Nanobody design against adenosylmethionine decarboxylase

The target is adenosylmethionine decarboxylase from unclassified Candidatus Gracilibacteria, possibly one domain of it: MKGTHIISDLKEINFKNLKLDEKALKDFLSEIISKNGLTELGNYYHTFGKNNEITAVVALAESHISIHTWPEFSYVSLDIFVCNLKNDNSQKAKNIFYEILKFFGCKKYDYKELKRII

The starting nanobody, numbered sequentially like the target: QVQLVETGGGLVQAGGSLRLSCAASGRTSSIFIMAWFRQAPGTEREFVALIFGNGVTDYADSVKGRFVISRDNDKNMAYLQMNSLKSEDTAIYYCGAEFLRNGTTQDLYTGIDYWGQGTQVTVSS

Folding the sequences together gives this model.
């Protein structure tokens, strides 16, 4: 197994209660990346228009995390990819997913875990 | 095929404490959430507490500050420490486990895949 890729649609997110901005998301992602022993190499955050839609891509030494928020649809798209070349990081990817569910107050989601193989 | 066995129920005086245990066996490595629910006679089963594999928790409002859920992943155990017990806490307590499943919409509070048999907690005044 070369890597673990988690793809998820987070549904019915209450953005009004969350009061999310770019700084809050950036601080959260940086914290959980460090907490789970992953190395952040760089990031890009962009906030769109009056709907406060946020696009976030975080480059990791172990691959990447991306989050795209859609407040108008109460929806978040989520990609977590970790490399397993030296160590099995699949549990780290799952732990990050759990933290993201809690951060968004998400109670309804779908989930797909893909294995990347050499 | 996971089996869940609850222990630690019993009779306790109001204001007292009780600790429930849930032992999981079988294919436990994939358990995403362990949870406690309870059911009093004539009511629907209600959510009490849940814990993710990484220790993140959530609680029903009625038990916040009184109950603490914990988990030992190495032993495949979940625990519910119940403090300041009230007569309203009298119920059968069920341990539940939820798996992450590919390609299906899931709901954290209604997506329990496996249930234990339950353990009775009775709080007397």
């Amino acid at each position: 197994m070369k890597g673990t890729h988690i793809i998820s649609d987070l549904k019915e997110i209450n953005f009004k209660n969350l009061k999310l901005d770019e700084k809050a998301l950036k601080d959260f992602l940086s914290e959980i990346i460090s907490k789970n022993g992953l190395t952040e190499l760089g990031n890009y955050y962009h906030t769109f228009g009056k709907n406060n839609e946020i696009t976030a891509v975080v480059a990791l030494a172990e691959s990447h995390i991306s989050i795209h928020t859609w407040p108008e649809f109460s929806y978040v798209s989520l990609d977590i990819f970790v490399c397993n070349l030296k160590n099995d990081n699949s549990q780290k990817a799952k732990n990050i997913f759990y933290e993201i569910l809690k951060f968004f107050g998400c109670k309804k989601y779908d989930y797909k875990e893909l294995k990347r193989i050499i | 095929q996971v089996q869940l066995v609850e222990t630690g129920g019993g009779l306790v005086q109001a204001g007292g404490s009780l600790r429930l245990s849930c032992a999981a066996s079988g294919r436990t490595s994939s358990i995403f959430i362990m949870a406690w629910f309870r059911q009093a006679p004539g009511t629907e089963r209600e959510f009490v507490a849940l814990i993710f594999g990484n220790g993140v928790t959530d609680y029903a409002d009625s038990v916040k500050g009184r109950f603490v859920i914990s988990r030992d992943n190495d032993k495949n155990m979940a625990y519910l420490q119940m403090n300041s017990l009230k007569s309203e806490d009298t119920a059968i307590y069920y341990c539940g486990a939820e798996f992450l499943r590919n390609g299906t919409t899931q709901d954290l509070y209604t997506g329990i895949d496996y249930w234990g048999q339950g353990t009775q907690v009775t709080v007397s005044s």

All complexes here are modeled, and the binding outcomes drawn from them are predictions, not measurements.

1. What does G53E do in the binder's CDR2, where Gly53 has no assignable contacts because the starting design cannot be docked reliably? Predicted affinity is far higher, and this mutant becomes the parent. Glu53 hydrogen-bonds to target Gln91 and Tyr98 and rests against Tyr98, probably anchoring the loop to the target helix as glycine cannot.

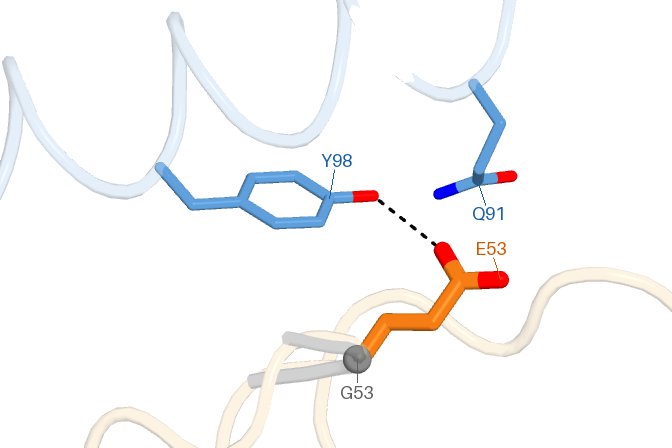
G53E beside target Gln91 and Tyr98, with the old residue gray, the new one orange and target residues blue. The close-ups each come from a single predicted structure, whose polar contacts are dashed; the description keeps to bonds found in a majority of the models.

2. How do D107N and Y109F fare in CDR3, where binder Asp107 grazes target Lys107 and binder Tyr109 packs and hydrogen-bonds with that lysine? The pair is expected to hurt and is dropped. Asn107 lies against target Lys108, but Phe109 has no steady contact, and binder Leu100 leaves target Tyr98. Removing a hydroxyl and a negative charge beside lysines may explain the cost.

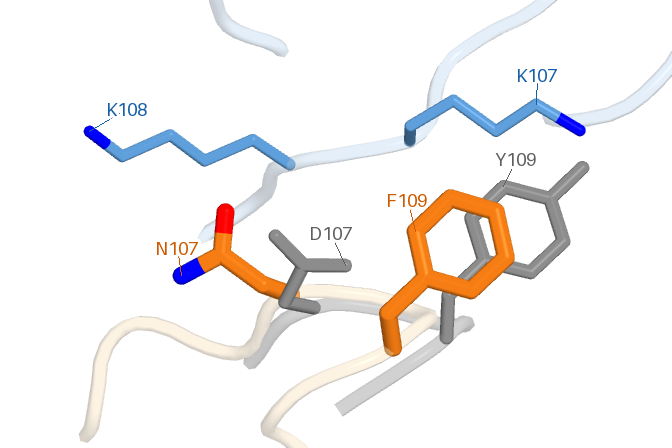
D107N and Y109F with target Lys107 and Lys108.

3. What follows from E53N, replacing the glutamate bonded to target Gln91 and Tyr98? The mutant comes out far behind in the prediction, so Glu53 stays. No reliable binding position emerges, suggesting that asparagine lacks the reach or charge this site needs.

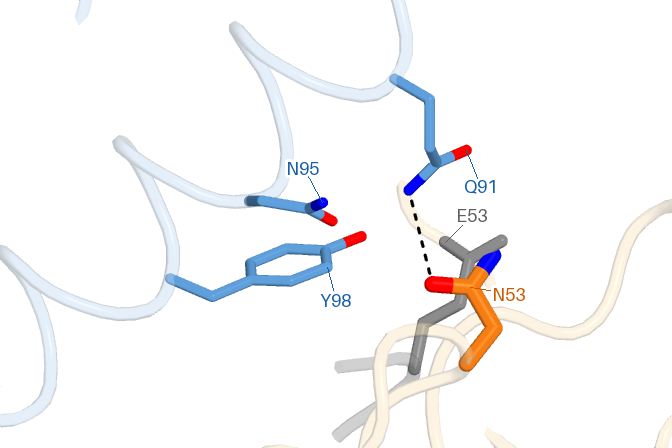
E53N with target Gln91, Asn95 and Tyr98.

4. Binder Asn54 lies against target Asn95 and Tyr98, while binder Arg101 brushes target Tyr111; what do N54Y and R101M do? They are predicted to be very harmful and are discarded. The binder's placement becomes uncertain. Tyrosine may crowd the helix, though the loss of arginine could also matter.

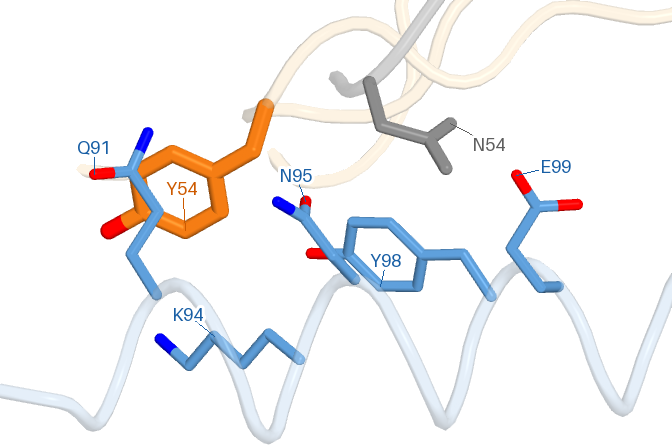
N54Y near target Asn95, Tyr98 and neighboring helix residues.

5. What about E98Q and Y109E, given that binder Glu98 hydrogen-bonds to target Tyr109, and binder Tyr109 to target Lys107? These replacements are expected to help, and both enter the parent. Gln98 keeps its hydrogen bond, Glu109 forms a salt bridge with target Lys107, and binder Asp58 gains one with target Lys102. Better charge pairing is a plausible reason, although neither replacement is tested alone.

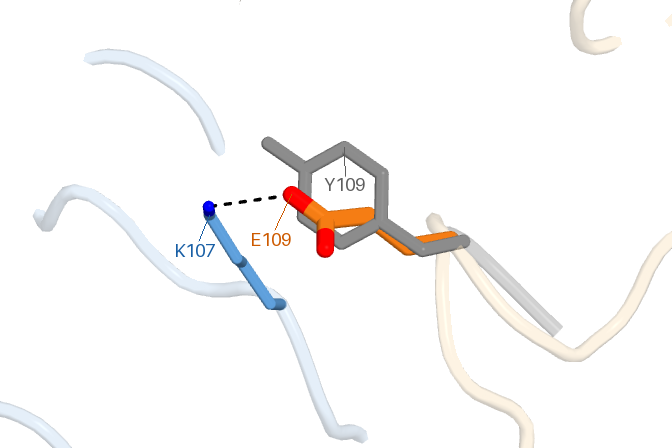
Y109E with target Lys107.

6. Binder Asn102 touches target Lys112 and bonds to the Glu113 backbone, while binder Thr105 hydrogen-bonds to target Lys11 and Asp110; how do N102Y and T105F compare? Predicted affinity is far lower, and the parent stands. The model finds no dependable fit, perhaps because large rings cannot reproduce the bonds of these small polar residues.

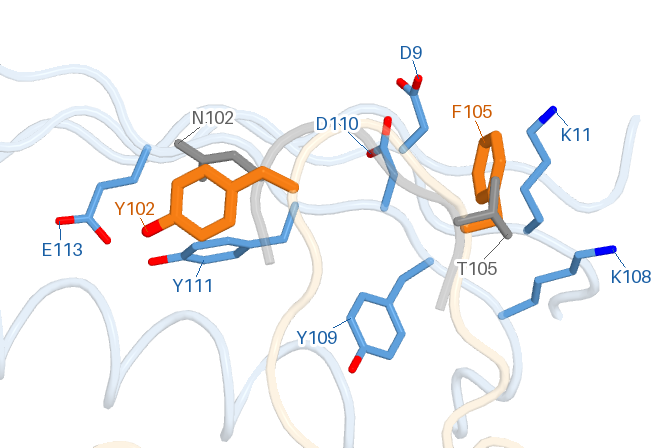
N102Y and T105F near target Lys11, Lys108, Asp110 and Glu113.

7. What happens with T57W and L108K, where binder Thr57 bonds through its backbone to target Lys102 and binder Leu108 nestles against target Lys107 and Tyr109? The mutant falls far behind in the prediction and is set aside. Both positions keep their backbone bonds. Binder Lys108 reaches target Cys106 but lacks the packing on Tyr109, and binder Asp58 loses its salt bridge to target Lys102. Those losses may outweigh the new contacts.

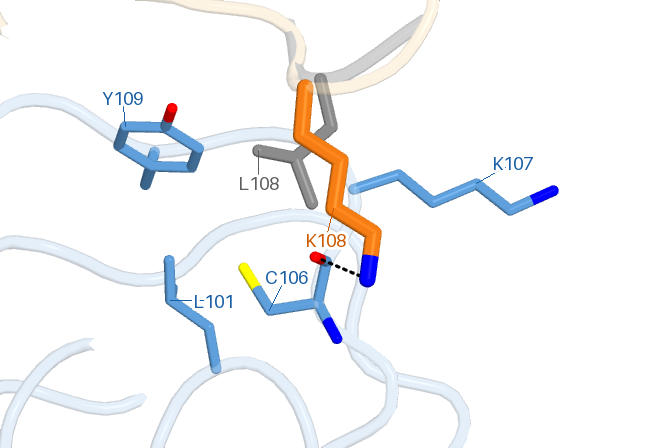
L108K with target Leu101, Cys106, Lys107 and Tyr109.

8. Binder Phe52 sits against target Tyr98 and Leu101, and binder Asn102 bonds to the target's Glu113 backbone; what comes of F52Y and N102I? They are expected to hurt greatly, and neither is kept. Without a trustworthy complex, the cause is open: a hydroxyl may suit the hydrophobic patch poorly, and isoleucine's side chain cannot hydrogen-bond.

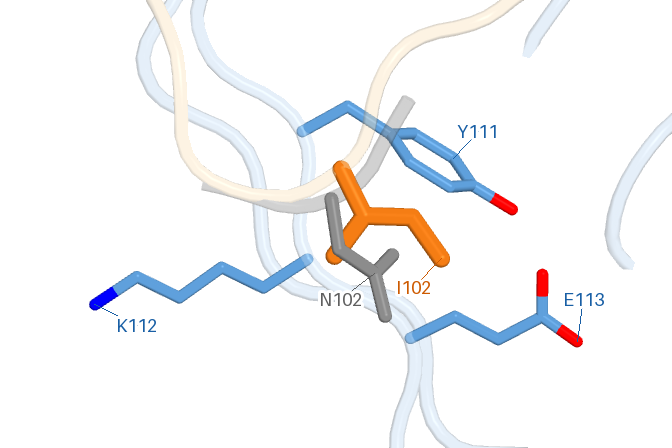
N102I with target Tyr111, Lys112 and Glu113.

9. How do L100I and D107S fare, when binder Leu100 contacts target Tyr98, Tyr109 and Tyr111, and binder Asp107 skims target Lys107 and Lys108? Predicted affinity is much lower, so the parent is retained. Ile100 reaches only Tyr111, Ser107 remains peripheral, and binder Glu53 loses its bond to target Gln91. Branching nearer the backbone may fit poorly among the tyrosines, and the lost charge may contribute.

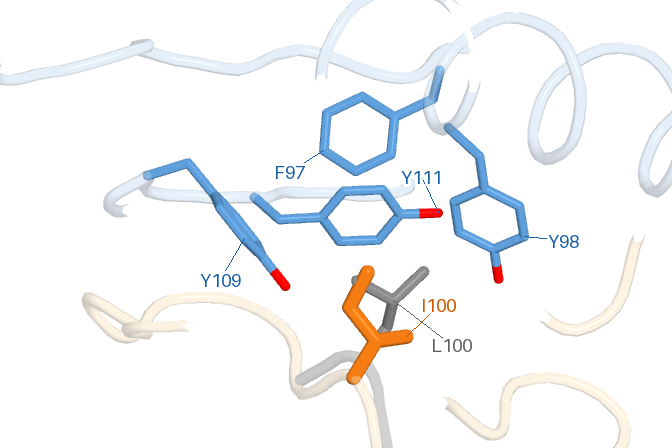
L100I with target Phe97, Tyr98, Tyr109 and Tyr111.

10. Binder Ile33 in CDR1 has no lasting target contact, and binder Thr104 only brushes target Tyr109, Asp110 and Tyr111; what do I33V and T104G do? The mutant comes out ahead in the prediction and becomes the parent. Contacts do not explain this: neither position gains any, and binder Gln98 loses its bond to target Tyr109. Glycine might let the loop bend more comfortably.

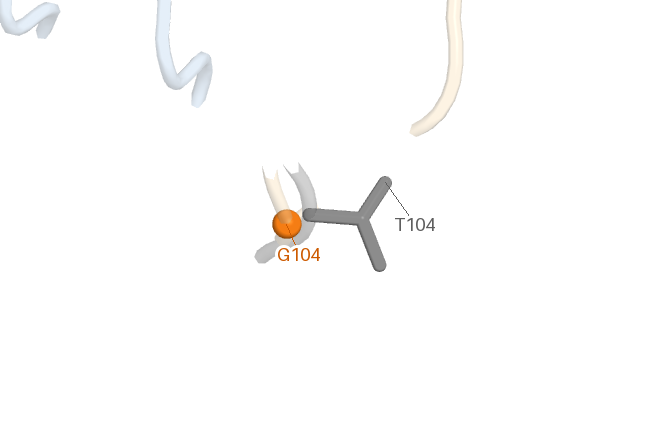
T104G, with no target residue close enough to be drawn.

11. What is the effect of N102Y with G104S, replacing the asparagine bonded to target Glu113 and the glycine that skims the adjacent target strand? The pair is predicted to be very harmful and is dropped. No convincing docking results. Both mutants containing Tyr102 share this fate, which casts suspicion on tyrosine without isolating it.

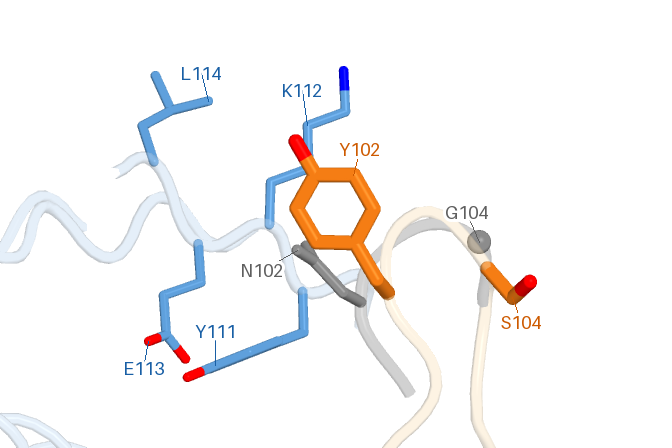
N102Y and G104S with target Tyr111 through Leu114.

12. Binder Arg101 grazes target Tyr111, and binder Gly103 pairs with it backbone to backbone; how do R101N and G103S turn out? Predicted affinity is far lower, leaving the parent unchanged. Asn101 stays marginal, Ser103 lacks the backbone bond, and binder Asn102 stops packing against target Glu113, although binder Gln98 regains its hydrogen bond. The loop may need a shape that glycine adopts more easily.

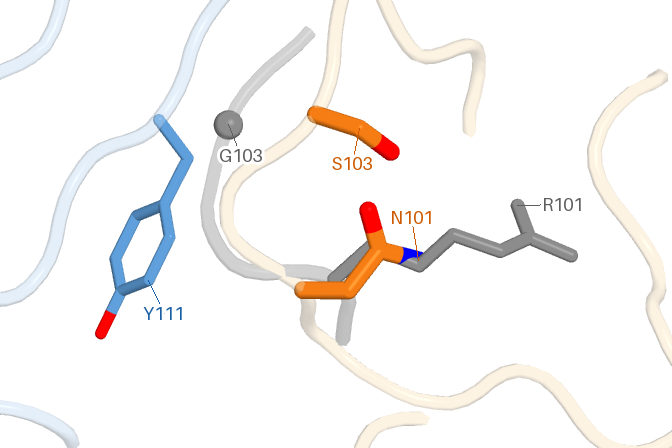
R101N and G103S with target Tyr111.

13. What about L100V and L108I, with binder Leu100 resting on target Tyr109 and Tyr111, and binder Leu108 on target Lys107 and Tyr109? They are expected to hurt badly, so both leucines stay. The binder can no longer be placed with confidence. Since both replacements are hydrophobic, shape and reach probably matter at one position or both.

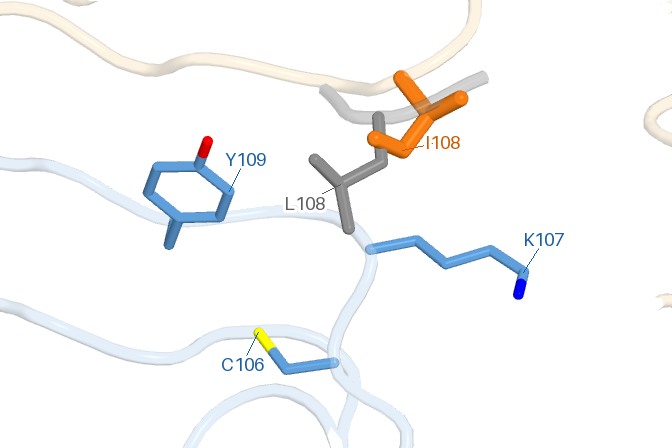
L108I with target Cys106, Lys107 and Tyr109.

14. Binder Thr105 hydrogen-bonds to target Lys11 and Asp110, while binder Gln106 pairs backbones with target Tyr109; what do T105G and Q106S bring? The mutant comes out behind in the prediction and is not kept. Ser106 preserves glutamine's contacts, but Gly105 loses threonine's bonds. That is the likelier cost, despite a new backbone bond between binder Gly104 and target Tyr111.

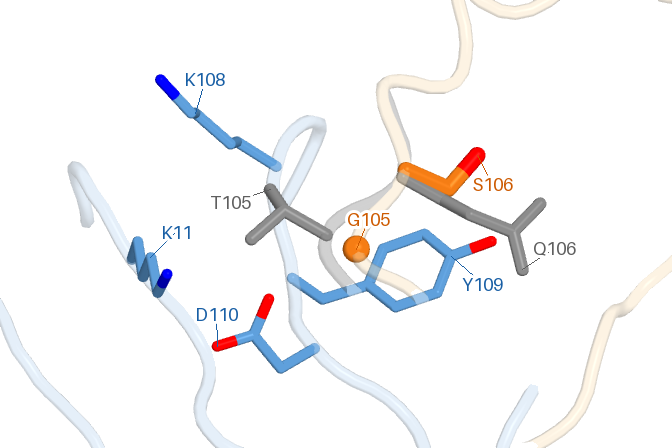
T105G and Q106S with target Lys11, Lys108, Tyr109 and Asp110.

15. How do L100P and N102R fare, replacing the leucine on target Tyr109 and Tyr111 and the asparagine on target Glu113? They are predicted to be harmful, and the parent stands. Neither new residue holds a steady contact, and binder Glu53 loses its bond to target Gln91. Gains elsewhere, including binder Phe47 and Leu50 against target Lys107, apparently do not compensate.

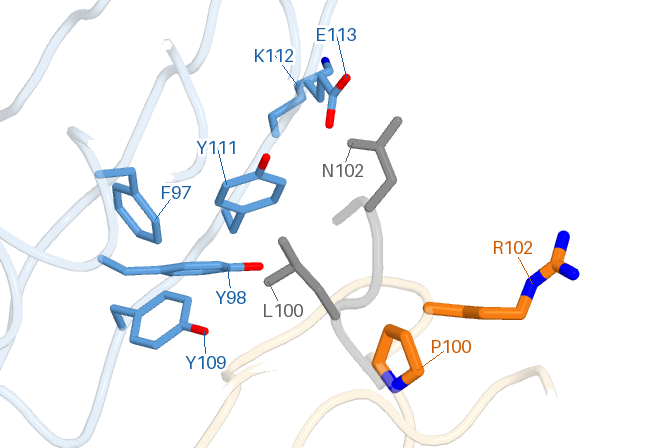
L100P and N102R near target Tyr98, Tyr109, Tyr111 and Glu113.

16. Binder Val56 touches target Glu99 and Lys102, while binder Phe99 has no stable target contact; what do V56I and F99R do? Predicted affinity is higher, and both are kept. Ile56 additionally reaches target Tyr98, while Arg99 stays out of steady contact. Binder Leu100 gains target Tyr98, though it and binder Phe32 leave target Tyr109. Fuller packing on the helix may be responsible, but an indirect effect of Arg99 remains possible.

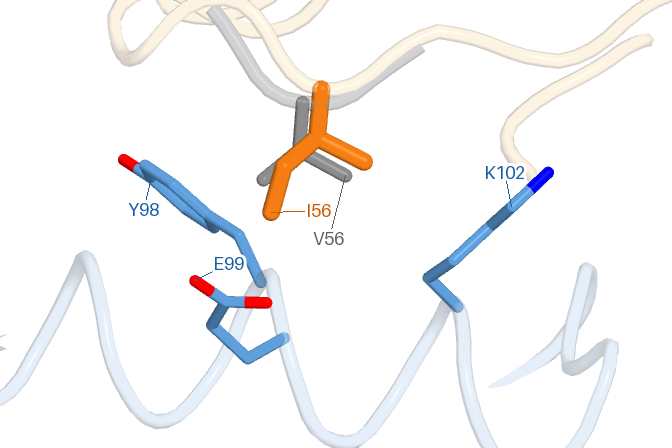
V56I with target Tyr98, Glu99 and Lys102.

The best design carries I33V, G53E, V56I, E98Q, F99R, T104G and Y109E, with a confidently modeled interface and predicted affinity far above the start: QVQLVETGGGLVQAGGSLRLSCAASGRTSSIFVMAWFRQAPGTEREFVALIFENGITDYADSVKGRFVISRDNDKNMAYLQMNSLKSEDTAIYYCGAQRLRNGGTQDLETGIDYWGQGTQVTVSS

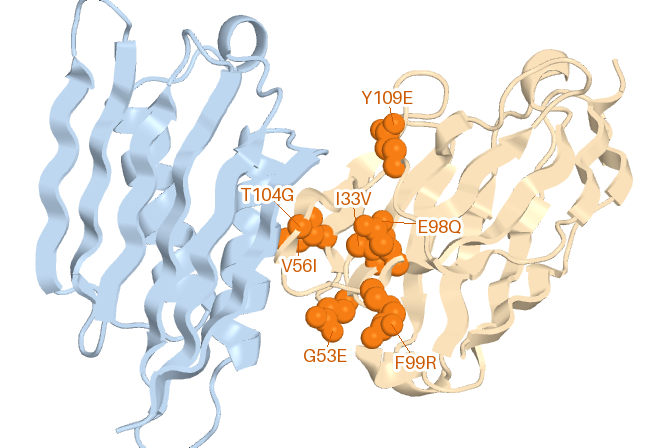
The final complex, with the target pale blue, the binder pale orange and side chains that differ from the start as orange spheres.

The predictions favor a binder that holds the target helix mainly with CDR2 and the neighboring strand with CDR3. In CDR2, the clearest preference is for glutamate at 53, reaching target Gln91 and Tyr98; this is the only position tested alone. Binder Phe52 and Ile56 provide hydrophobic packing around target Tyr98, alongside the compact, polar Asn54. Acidic residues at binder positions 58 and 109 complement the target's Lys102 and Lys107.

In CDR3, the predictions favor leucines at 100 and 108 against the target's tyrosines, and small hydrogen-bonding side chains at Asn102 and Thr105. Binder Gly103, Gln106 and Leu108 pair with the target backbone, so loop shape probably matters too. The predictions argue against asparagine at 53 and, with the caution due to paired replacements, against bulky residues at 54, 102 or 105, a side chain at 103, and even close substitutes for either leucine.